The site considered here, on the nitrogen regulatory protein P-II from Bacteroidota, posed a problem of mixed chemistry. Its helices presented valines and a phenylalanine beside several glutamates and an arginine, so a binder had to cover nonpolar surface without stranding the neighboring charges. All structures were modeled, and all outcomes were predicted from them rather than measured.

The target sequence was: MKLLIVTAIAECRNVVGVVFERRGIRKYSIVPISGVSLEETRQLTDNWFGGPSGVDRFESVMLFCFTEEGIADAVLSELEHFNQEEKPDFPVRGLVLPVERSI

The starting antibody Fv was: VH: QVQLQESGPGLVKPSETLSLTCSVSGGYVLHADLTWIRQPPGKGLEWVGYINLFGNTNYNPSLKSRITISVAPSKNHFSLELTSMTAADTAVYYCARVGVTKGKALAYWGQGTLVTVSS VL: DIVMTQSPVSLPVTPGEPASISCNSSQSLLDSKGKNLLDWYLQKPGQSPKLMIYLASNRYFGVPDRFSGSGSGTDFTLKISRVEAEDVGVYYCMQRLQPPYTFGPGTRVDIK

The predicted pose of the binder on its target:
Amino acid sequence: MKLLIVTAIAECRNVVGVVFERRGIRKYSIVPISGVSLEETRQLTDNWFGGPSGVDRFESVMLFCFTEEGIADAVLSELEHFNQEEKPDFPVRGLVLPVERSI
Amino acid sequence: QVQLQESGPGLVKPSETLSLTCSVSGGYVLHADLTWIRQPPGKGLEWVGYINLFGNTNYNPSLKSRITISVAPSKNHFSLELTSMTAADTAVYYCARVGVTKGKALAYWGQGTLVTVSS
Amino acid sequence: DIVMTQSPVSLPVTPGEPASISCNSSQSLLDSKGKNLLDWYLQKPGQSPKLMIYLASNRYFGVPDRFSGSGSGTDFTLKISRVEAEDVGVYYCMQRLQPPYTFGPGTRVDIK
Repeated sequence: MKLLIVTAIAECRNVVGVVFERRGIRKYSIVPISGVSLEETRQLTDNWFGGPSGVDRFESVMLFCFTEEGIADAVLSELEHFNQEEKPDFPVRGLVLPVERSI
Repeated sequence: QVQLQESGPGLVKPSETLSLTCSVSGGYVLHADLTWIRQPPGKGLEWVGYINLFGNTNYNPSLKSRITISVAPSKNHFSLELTSMTAADTAVYYCARVGVTKGKALAYWGQGTLVTVSS
Repeated sequence: DIVMTQSPVSLPVTPGEPASISCNSSQSLLDSKGKNLLDWYLQKPGQSPKLMIYLASNRYFGVPDRFSGSGSGTDFTLKISRVEAEDVGVYYCMQRLQPPYTFGPGTRVDIK
């Protein structure tokens, strides 16, 4: 079992949700978050998200679910293609973590 | 780069149904809202309607009973059907897609296809 | 329906000179988040429309910085600081506040 986490600016919430649902994810959580950026360039491993230039905080979202590796990988691949199509200033970010224990 | 291309007949007889297809490349049809716009020769632009990424449609009330917009995700196409064609429907028809992070403005346009209604 | 008007209808310009196009709506285009749902498109001769400005003032990718949009509510302006030959065409404003979405009648910019 894997934990899939996606962060995005609020404008991208619906496309991420549609991708989750089309790939078979039936249950997921959406959490409003504020993105903060103090630098112009970020490393690929950053899990936070900023908005348009000149704003210290941005309206963003985190979506997450528990799913199998194959579904999680398919979602990440599709969202990477979305970033290539849309070329957003603040790309959709995603990561997959193993779940060691759960209740 | 997202690219759109309209296809369909250039000539339609009065009272028949127009069917147009928009092929999308460099992107996926279910990633953004999809729109049809038309322009009568020598005139301005008229919004026909859209289908959003949830599959919900919104049509120009002046045409609404005659319009169907649908998506064929497996072919990466979306389409327009317009029934009961008349001379007033002669126009260049454009497909377009919003820029999701561009305020949902119409960022991507096809090249347009002229549809003439003539007997 | 929200009625869009534009002025002037035709705008002959000399290359290197500024140009200004007005767009007015029959009601405010501000949404509940304070965004002006007004976009500008350029249709060059023989081509499809291209997005120039979105949400009243944001330049789309690849649009030269000589283009600027301003205004709020019902009154909007597109300015070209120094017109070039490639700027010839018909400029349309479009409201997206509520369906049916409507375009202005267009302003033709020609080199004189």

Numbering ran sequentially along each chain. Binder residues are marked HC (heavy chain) or LC (light chain), and unmarked residues belong to the target.

The first variant combined HC R97P, V100L and Y108W. HC Arg97 had formed a salt bridge with Glu85, HC Val100 had rested against Cys12 and Phe82, and HC Tyr108 had hydrogen-bonded to the Glu85 backbone. Predicted affinity decreased sharply from that of the starting design. No reliable pose emerged, although removing the countercharge to Glu85 was a plausible cost.

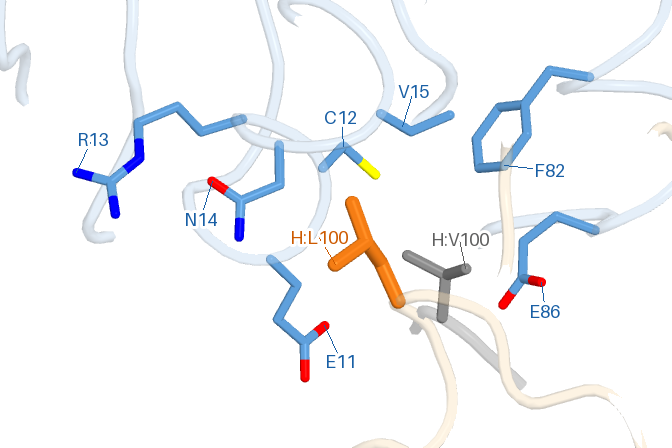
HC V100L is laid onto the earlier pose near Cys12, Val15 and Phe82, with the old side chain gray, the new one orange and target residues blue. Throughout, dashed lines are the polar contacts of just the one model drawn; some don't hold up in repeat predictions, and the text doesn't count them.

HC A32G, G99S and K102R came next. HC Ala32 had no stable contact, HC Gly99 grazed Glu86, and HC Lys102 formed a salt bridge with it. Together they made for a better predicted binder, which became the running best. HC Ser99 hydrogen-bonded to Glu86, HC Arg102 reached the backbone of Glu86 and Lys87, and HC Arg97 now paired with Glu86 too. This richer polar network probably helped, though no edit was isolated.

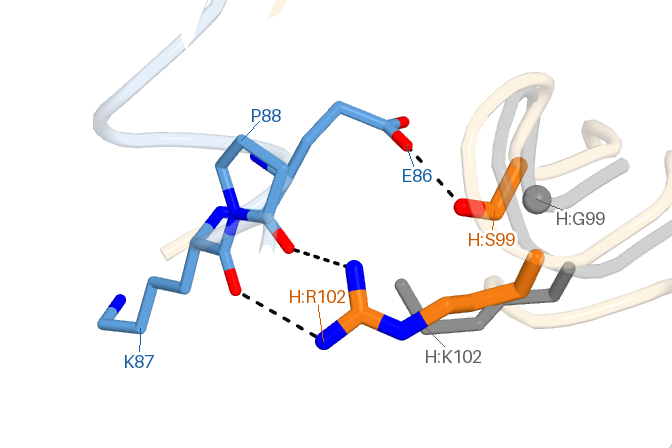
HC K102R and G99S are shown with Glu86, Lys87 and Pro88.

HC H31N, F54D and S99H altered three loops. HC His31 had hydrogen-bonded to Glu78 and Glu85 while lying against Phe82, HC Phe54 had covered Asn14 and Val18, and HC Ser99 had bonded to Glu86. The binder was expected to bind far less tightly. Its placement was uncertain, but exchanging rings for small polar groups may have sacrificed packing.

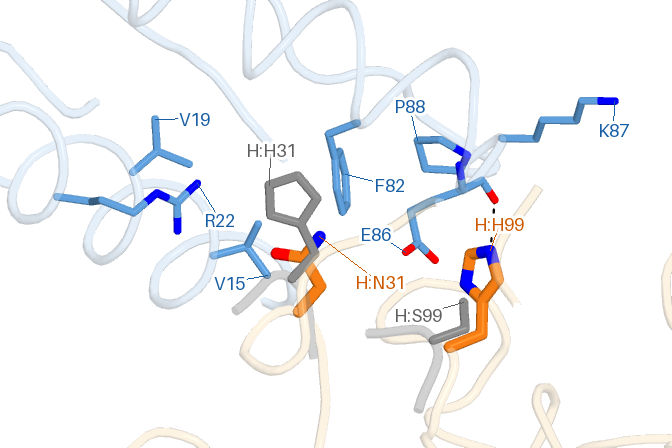
HC H31N and S99H are shown with Val15, Phe82 and Glu86.

HC H31R, R102Y and Y108E replaced that histidine, the arginine holding the target backbone, and a tyrosine bonded to Glu85 and Glu86. In the running best, they appeared strongly unfavorable to predicted binding. The model settled on no convincing complex; losing a cation and adding an anion near these glutamates may have been repulsive.

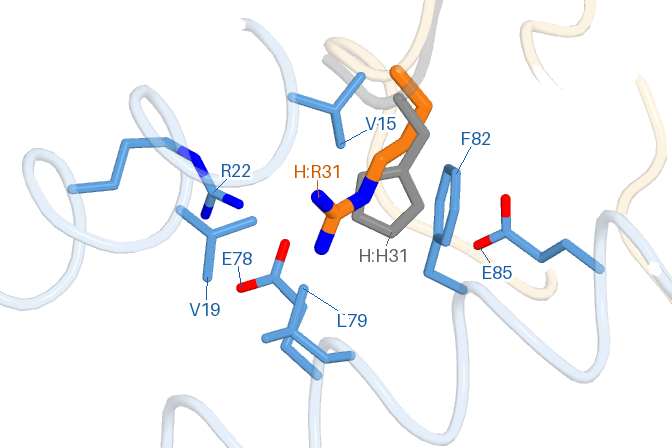
HC H31R is laid onto the earlier pose near Glu78, Phe82 and Glu85.

HC H31F, F54N and T101S changed the histidine, the ring over Val18, and a threonine that bonded to Glu86 and touched Ile9, Phe82 and Pro88. The variant's computed affinity decreased. In a shifted pose, HC Phe31 lay against Val15, Val18, Val19 and Phe82, HC Asn54 lost steady contact, and HC Ser101 retained only Pro88. Nonpolar packing at HC 31 apparently did not repay the lost interactions.

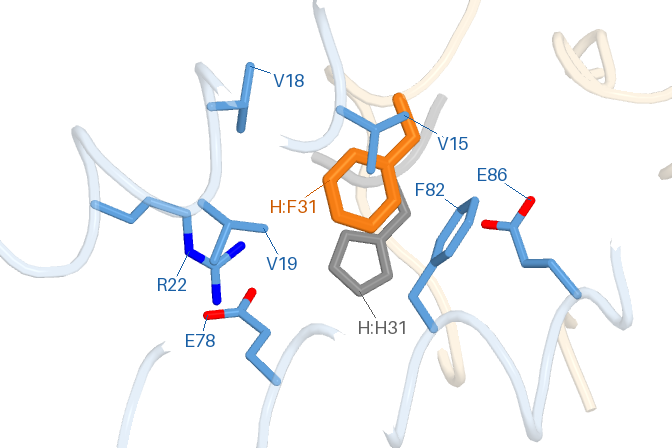
HC H31F is shown with Val15, Val18, Val19 and Phe82.

HC Y28H, S99R and V100R replaced a tyrosine that engaged Arg22 and the Glu85 region, the serine bonded to Glu86, and a valine against Val15 and Phe82. They made for a much worse predicted binder. No dependable pose was found, but a charge at HC 100 would likely suit its nonpolar surroundings poorly.

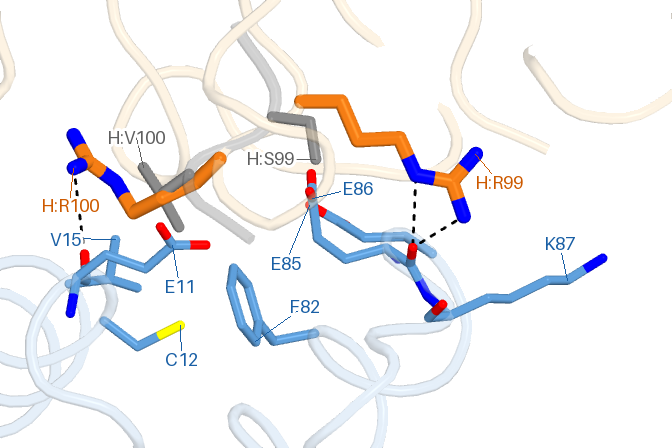
HC V100R and S99R are shown with Val15, Phe82 and Glu86.

HC F54I, S99D and Y108Q changed the ring over Asn14 and Val18 and two hydroxyl-bearing partners of Glu86. Binding was expected to be far less tight. The geometry remained unresolved, although an aspartate beside Glu86 would invite repulsion.

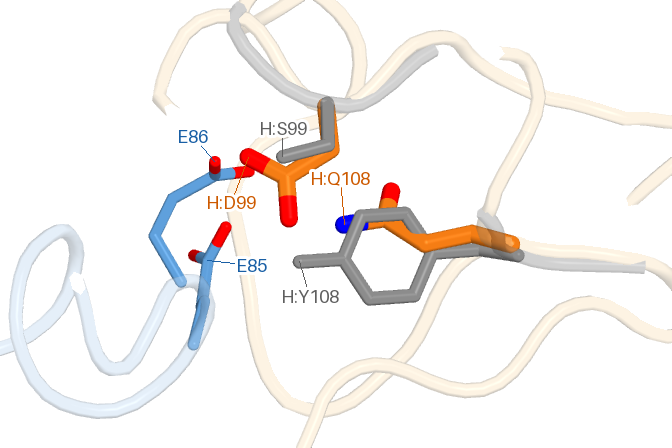
HC Y108Q and S99D are laid onto the earlier pose beside Glu85 and Glu86.

HC L30Y, S99L and Y108R replaced a leucine touching Val18 and the same two partners of Glu86. The combination seemed unfavorable to modeled binding. HC Tyr30 extended to Arg22 and bonded to Glu78, but HC Leu99 merely touched Glu86, and HC Arg108 bonded only to the Glu85 backbone. The hydrogen bonds lost at Glu86 may have outweighed the gain.

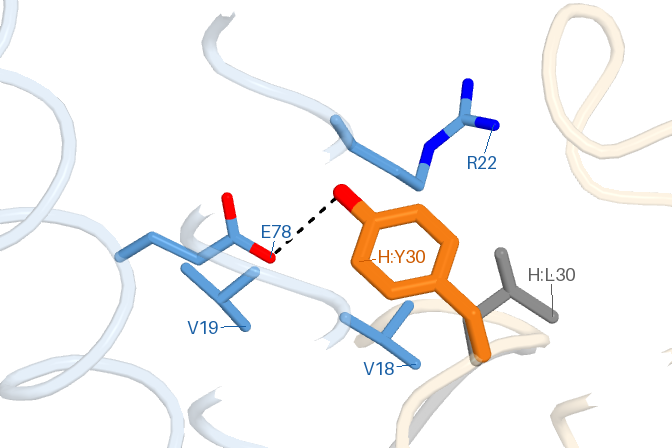
HC L30Y is shown with Val18, Arg22 and Glu78.

HC H31Y, L53I and V98R altered the histidine between Glu78 and Glu85, a leucine on Asn14 and Val15, and a valine that brushed Glu86. Predicted affinity fell steeply. HC Tyr31 bonded to Glu78 but not Glu85, HC Ile53 lost Val15, and HC Arg98 found no steady partner. Tyrosine seemingly reproduced only part of the histidine's role.

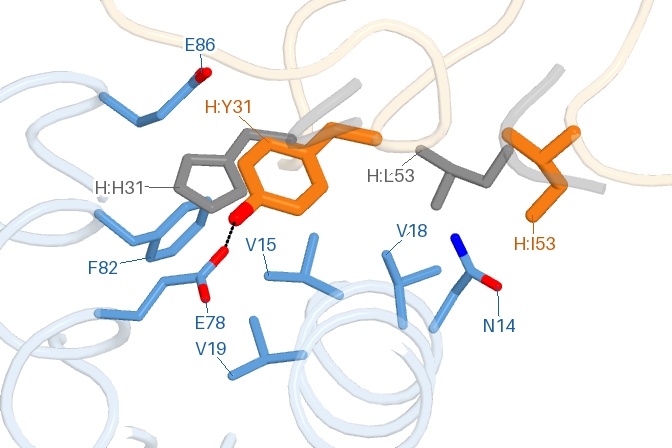
HC H31Y and L53I are shown with Asn14, Val15, Glu78 and Phe82.

HC N52D, V100P and K104N changed the valine against Val15 and Phe82 and two residues without stable contacts. The result was a better predicted binder and the new running best. HC Pro100 kept that packing and added Cys12, HC Asn104 skimmed Glu11, and LC Lys35 gained a salt bridge to Glu11. Proline may have stiffened the loop in a suitable shape, though its contribution could not be separated.

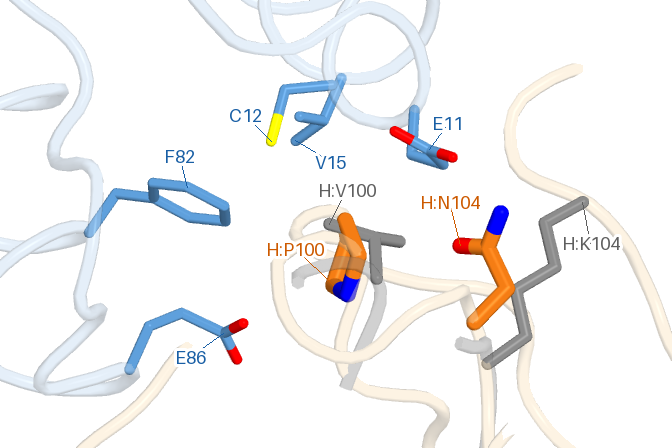
HC V100P and K104N are shown with Glu11, Cys12, Val15 and Phe82.

HC G26T, H31Q and G103D replaced the bridging histidine and glycines lying near Glu85 and Glu11, respectively. The binder was expected to hold much less tightly. HC Thr26 bonded to Glu85, but HC Gln31 engaged neither Glu78 nor Glu85, and HC Asp103 approached the like charge of Glu11. Either defect could have contributed.

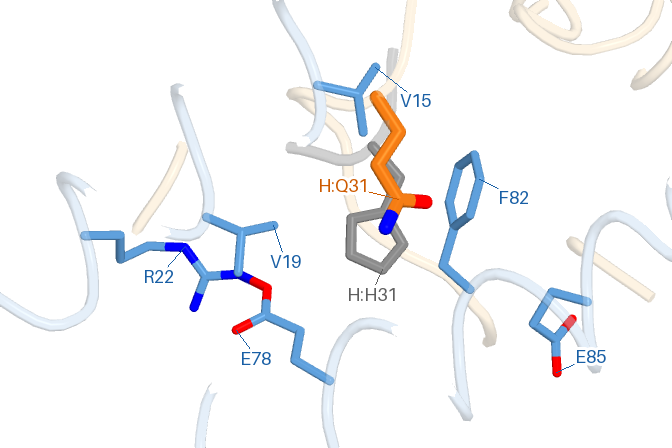
HC H31Q is shown with Val15, Glu78, Phe82 and Glu85.

HC L30W, S99L and Y108R replaced the leucine, now against Arg22, and the serine and tyrosine bonded to Glu86. They appeared highly unfavorable to predicted binding. HC Trp30 reached Val18 and Glu78, and HC Arg108 formed a salt bridge with Glu86. However, the hydroxyl bonds were gone and HC His31 lost packing, suggesting that added bulk and charge were poor substitutes.

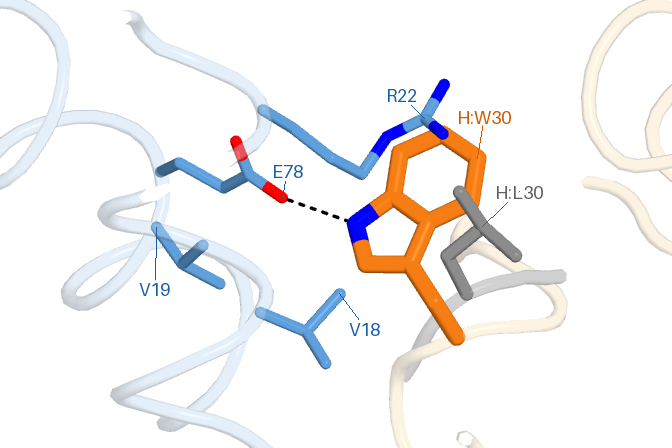
HC L30W is shown with Val18, Arg22 and Glu78.

HC H31S and R97Y, with LC R59K, removed the histidine, the arginine paired with Glu85 and Glu86, and an arginine without steady contact. Computed affinity decreased greatly. No trustworthy arrangement resulted, perhaps because Glu85 lost both its histidine and arginine partners.

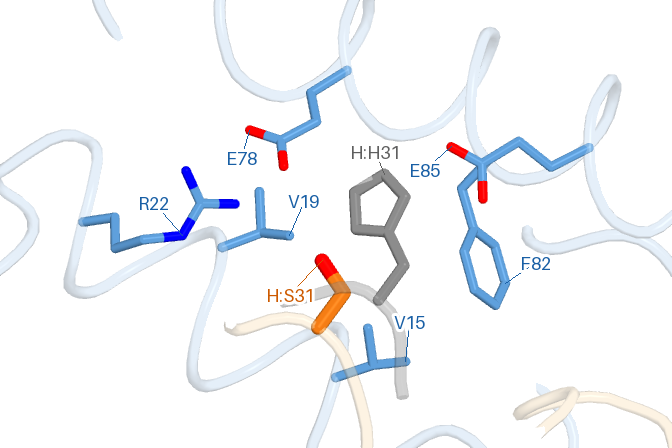
HC H31S is laid onto the earlier pose near Glu78, Phe82 and Glu85.

HC H31F, F54Y and S99Q revisited the histidine, the ring over Asn14 and Val18, and the serine at Glu86. They made for a far worse predicted binder. HC Tyr54 and HC Gln99 preserved their predecessors' contacts, whereas HC Phe31 packed without hydrogen bonding, and HC Arg102 and HC Tyr108 lost bonds to the target backbone. These polar losses were the likeliest cause.

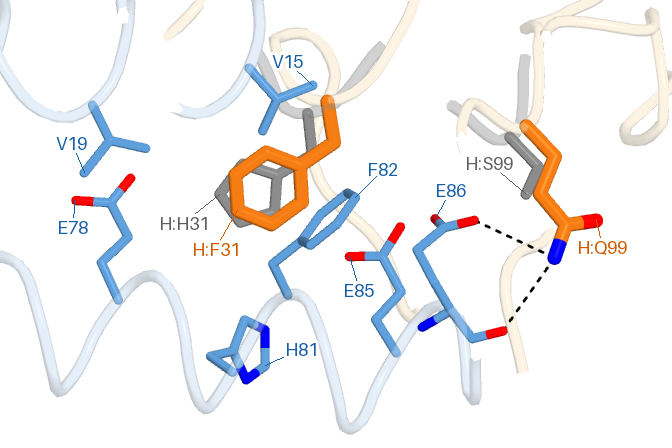
HC H31F and S99Q are shown with Val15, Phe82, Glu85 and Glu86.

HC V98T, S99R and N104D changed a valine without steady contact, the serine at Glu86, and the asparagine near Glu11. Much weaker binding was expected. HC Arg99 formed a salt bridge with Glu86, yet HC Pro100 left Phe82 and HC Thr101 lost its backbone bond to Glu86. The long side chain may have displaced the loop.

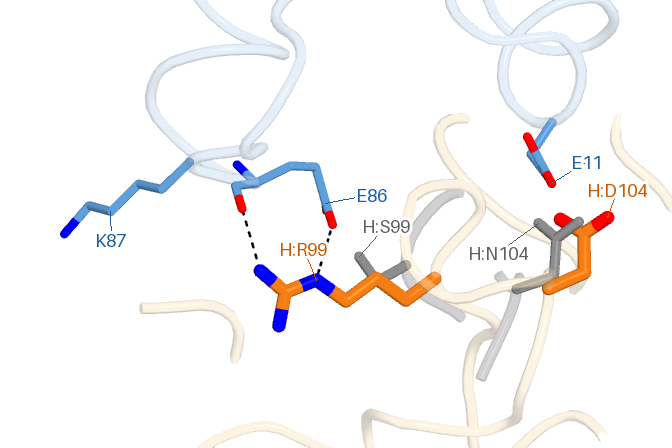
HC S99R and N104D are shown with Glu11, Glu86 and Lys87.

HC Y28D, V98H and L106F replaced the tyrosine against Arg22, whose backbone bonded to Glu85, and two residues without stable contacts. They seemed favorable to predicted binding and were retained. HC Asp28 formed a salt bridge with Arg22, despite lying near the like charge of Glu78. That pairing may have helped, but indirect effects of the other edits, which made no steady contact, could not be excluded.

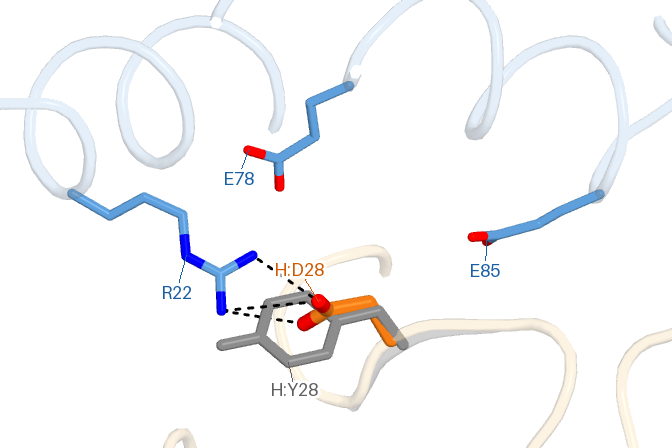
HC Y28D is shown with Arg22, Glu78 and Glu85.

This variant was the best overall, with a confidently modeled interface and far better predicted binding than the start. It carried HC Y28D, A32G, N52D, V98H, G99S, V100P, K102R, K104N and L106F.

Its sequence was: VH: QVQLQESGPGLVKPSETLSLTCSVSGGDVLHGDLTWIRQPPGKGLEWVGYIDLFGNTNYNPSLKSRITISVAPSKNHFSLELTSMTAADTAVYYCARHSPTRGNAFAYWGQGTLVTVSS VL: DIVMTQSPVSLPVTPGEPASISCNSSQSLLDSKGKNLLDWYLQKPGQSPKLMIYLASNRYFGVPDRFSGSGSGTDFTLKISRVEAEDVGVYYCMQRLQPPYTFGPGTRVDIK

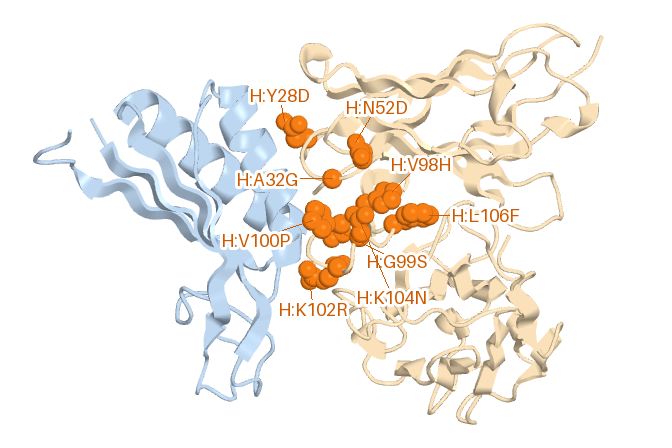
The final complex is shown with the target pale blue, the binder pale orange and the changed side chains as orange spheres.

The predictions favored a binder that supplied the glutamates with well-placed polar partners: histidine at HC 31 between Glu78 and Glu85, arginine at HC 97 against Glu85 and Glu86, and hydroxyl groups at HC 99, 101 and 108 around Glu86. Arginine at HC 102 held the adjacent backbone, and aspartate at HC 28 complemented Arg22. The nonpolar patch of Val15, Val18 and Phe82 suited leucines at HC 30 and 53 and a compact proline at HC 100, with HC Phe54 over Asn14. Because edits always came in groups, these preferences remained inferences. The predictions argued against replacing HC His31 or HC Arg97, enlarging HC Ser99, or placing acidic side chains beside Glu11 or Glu86.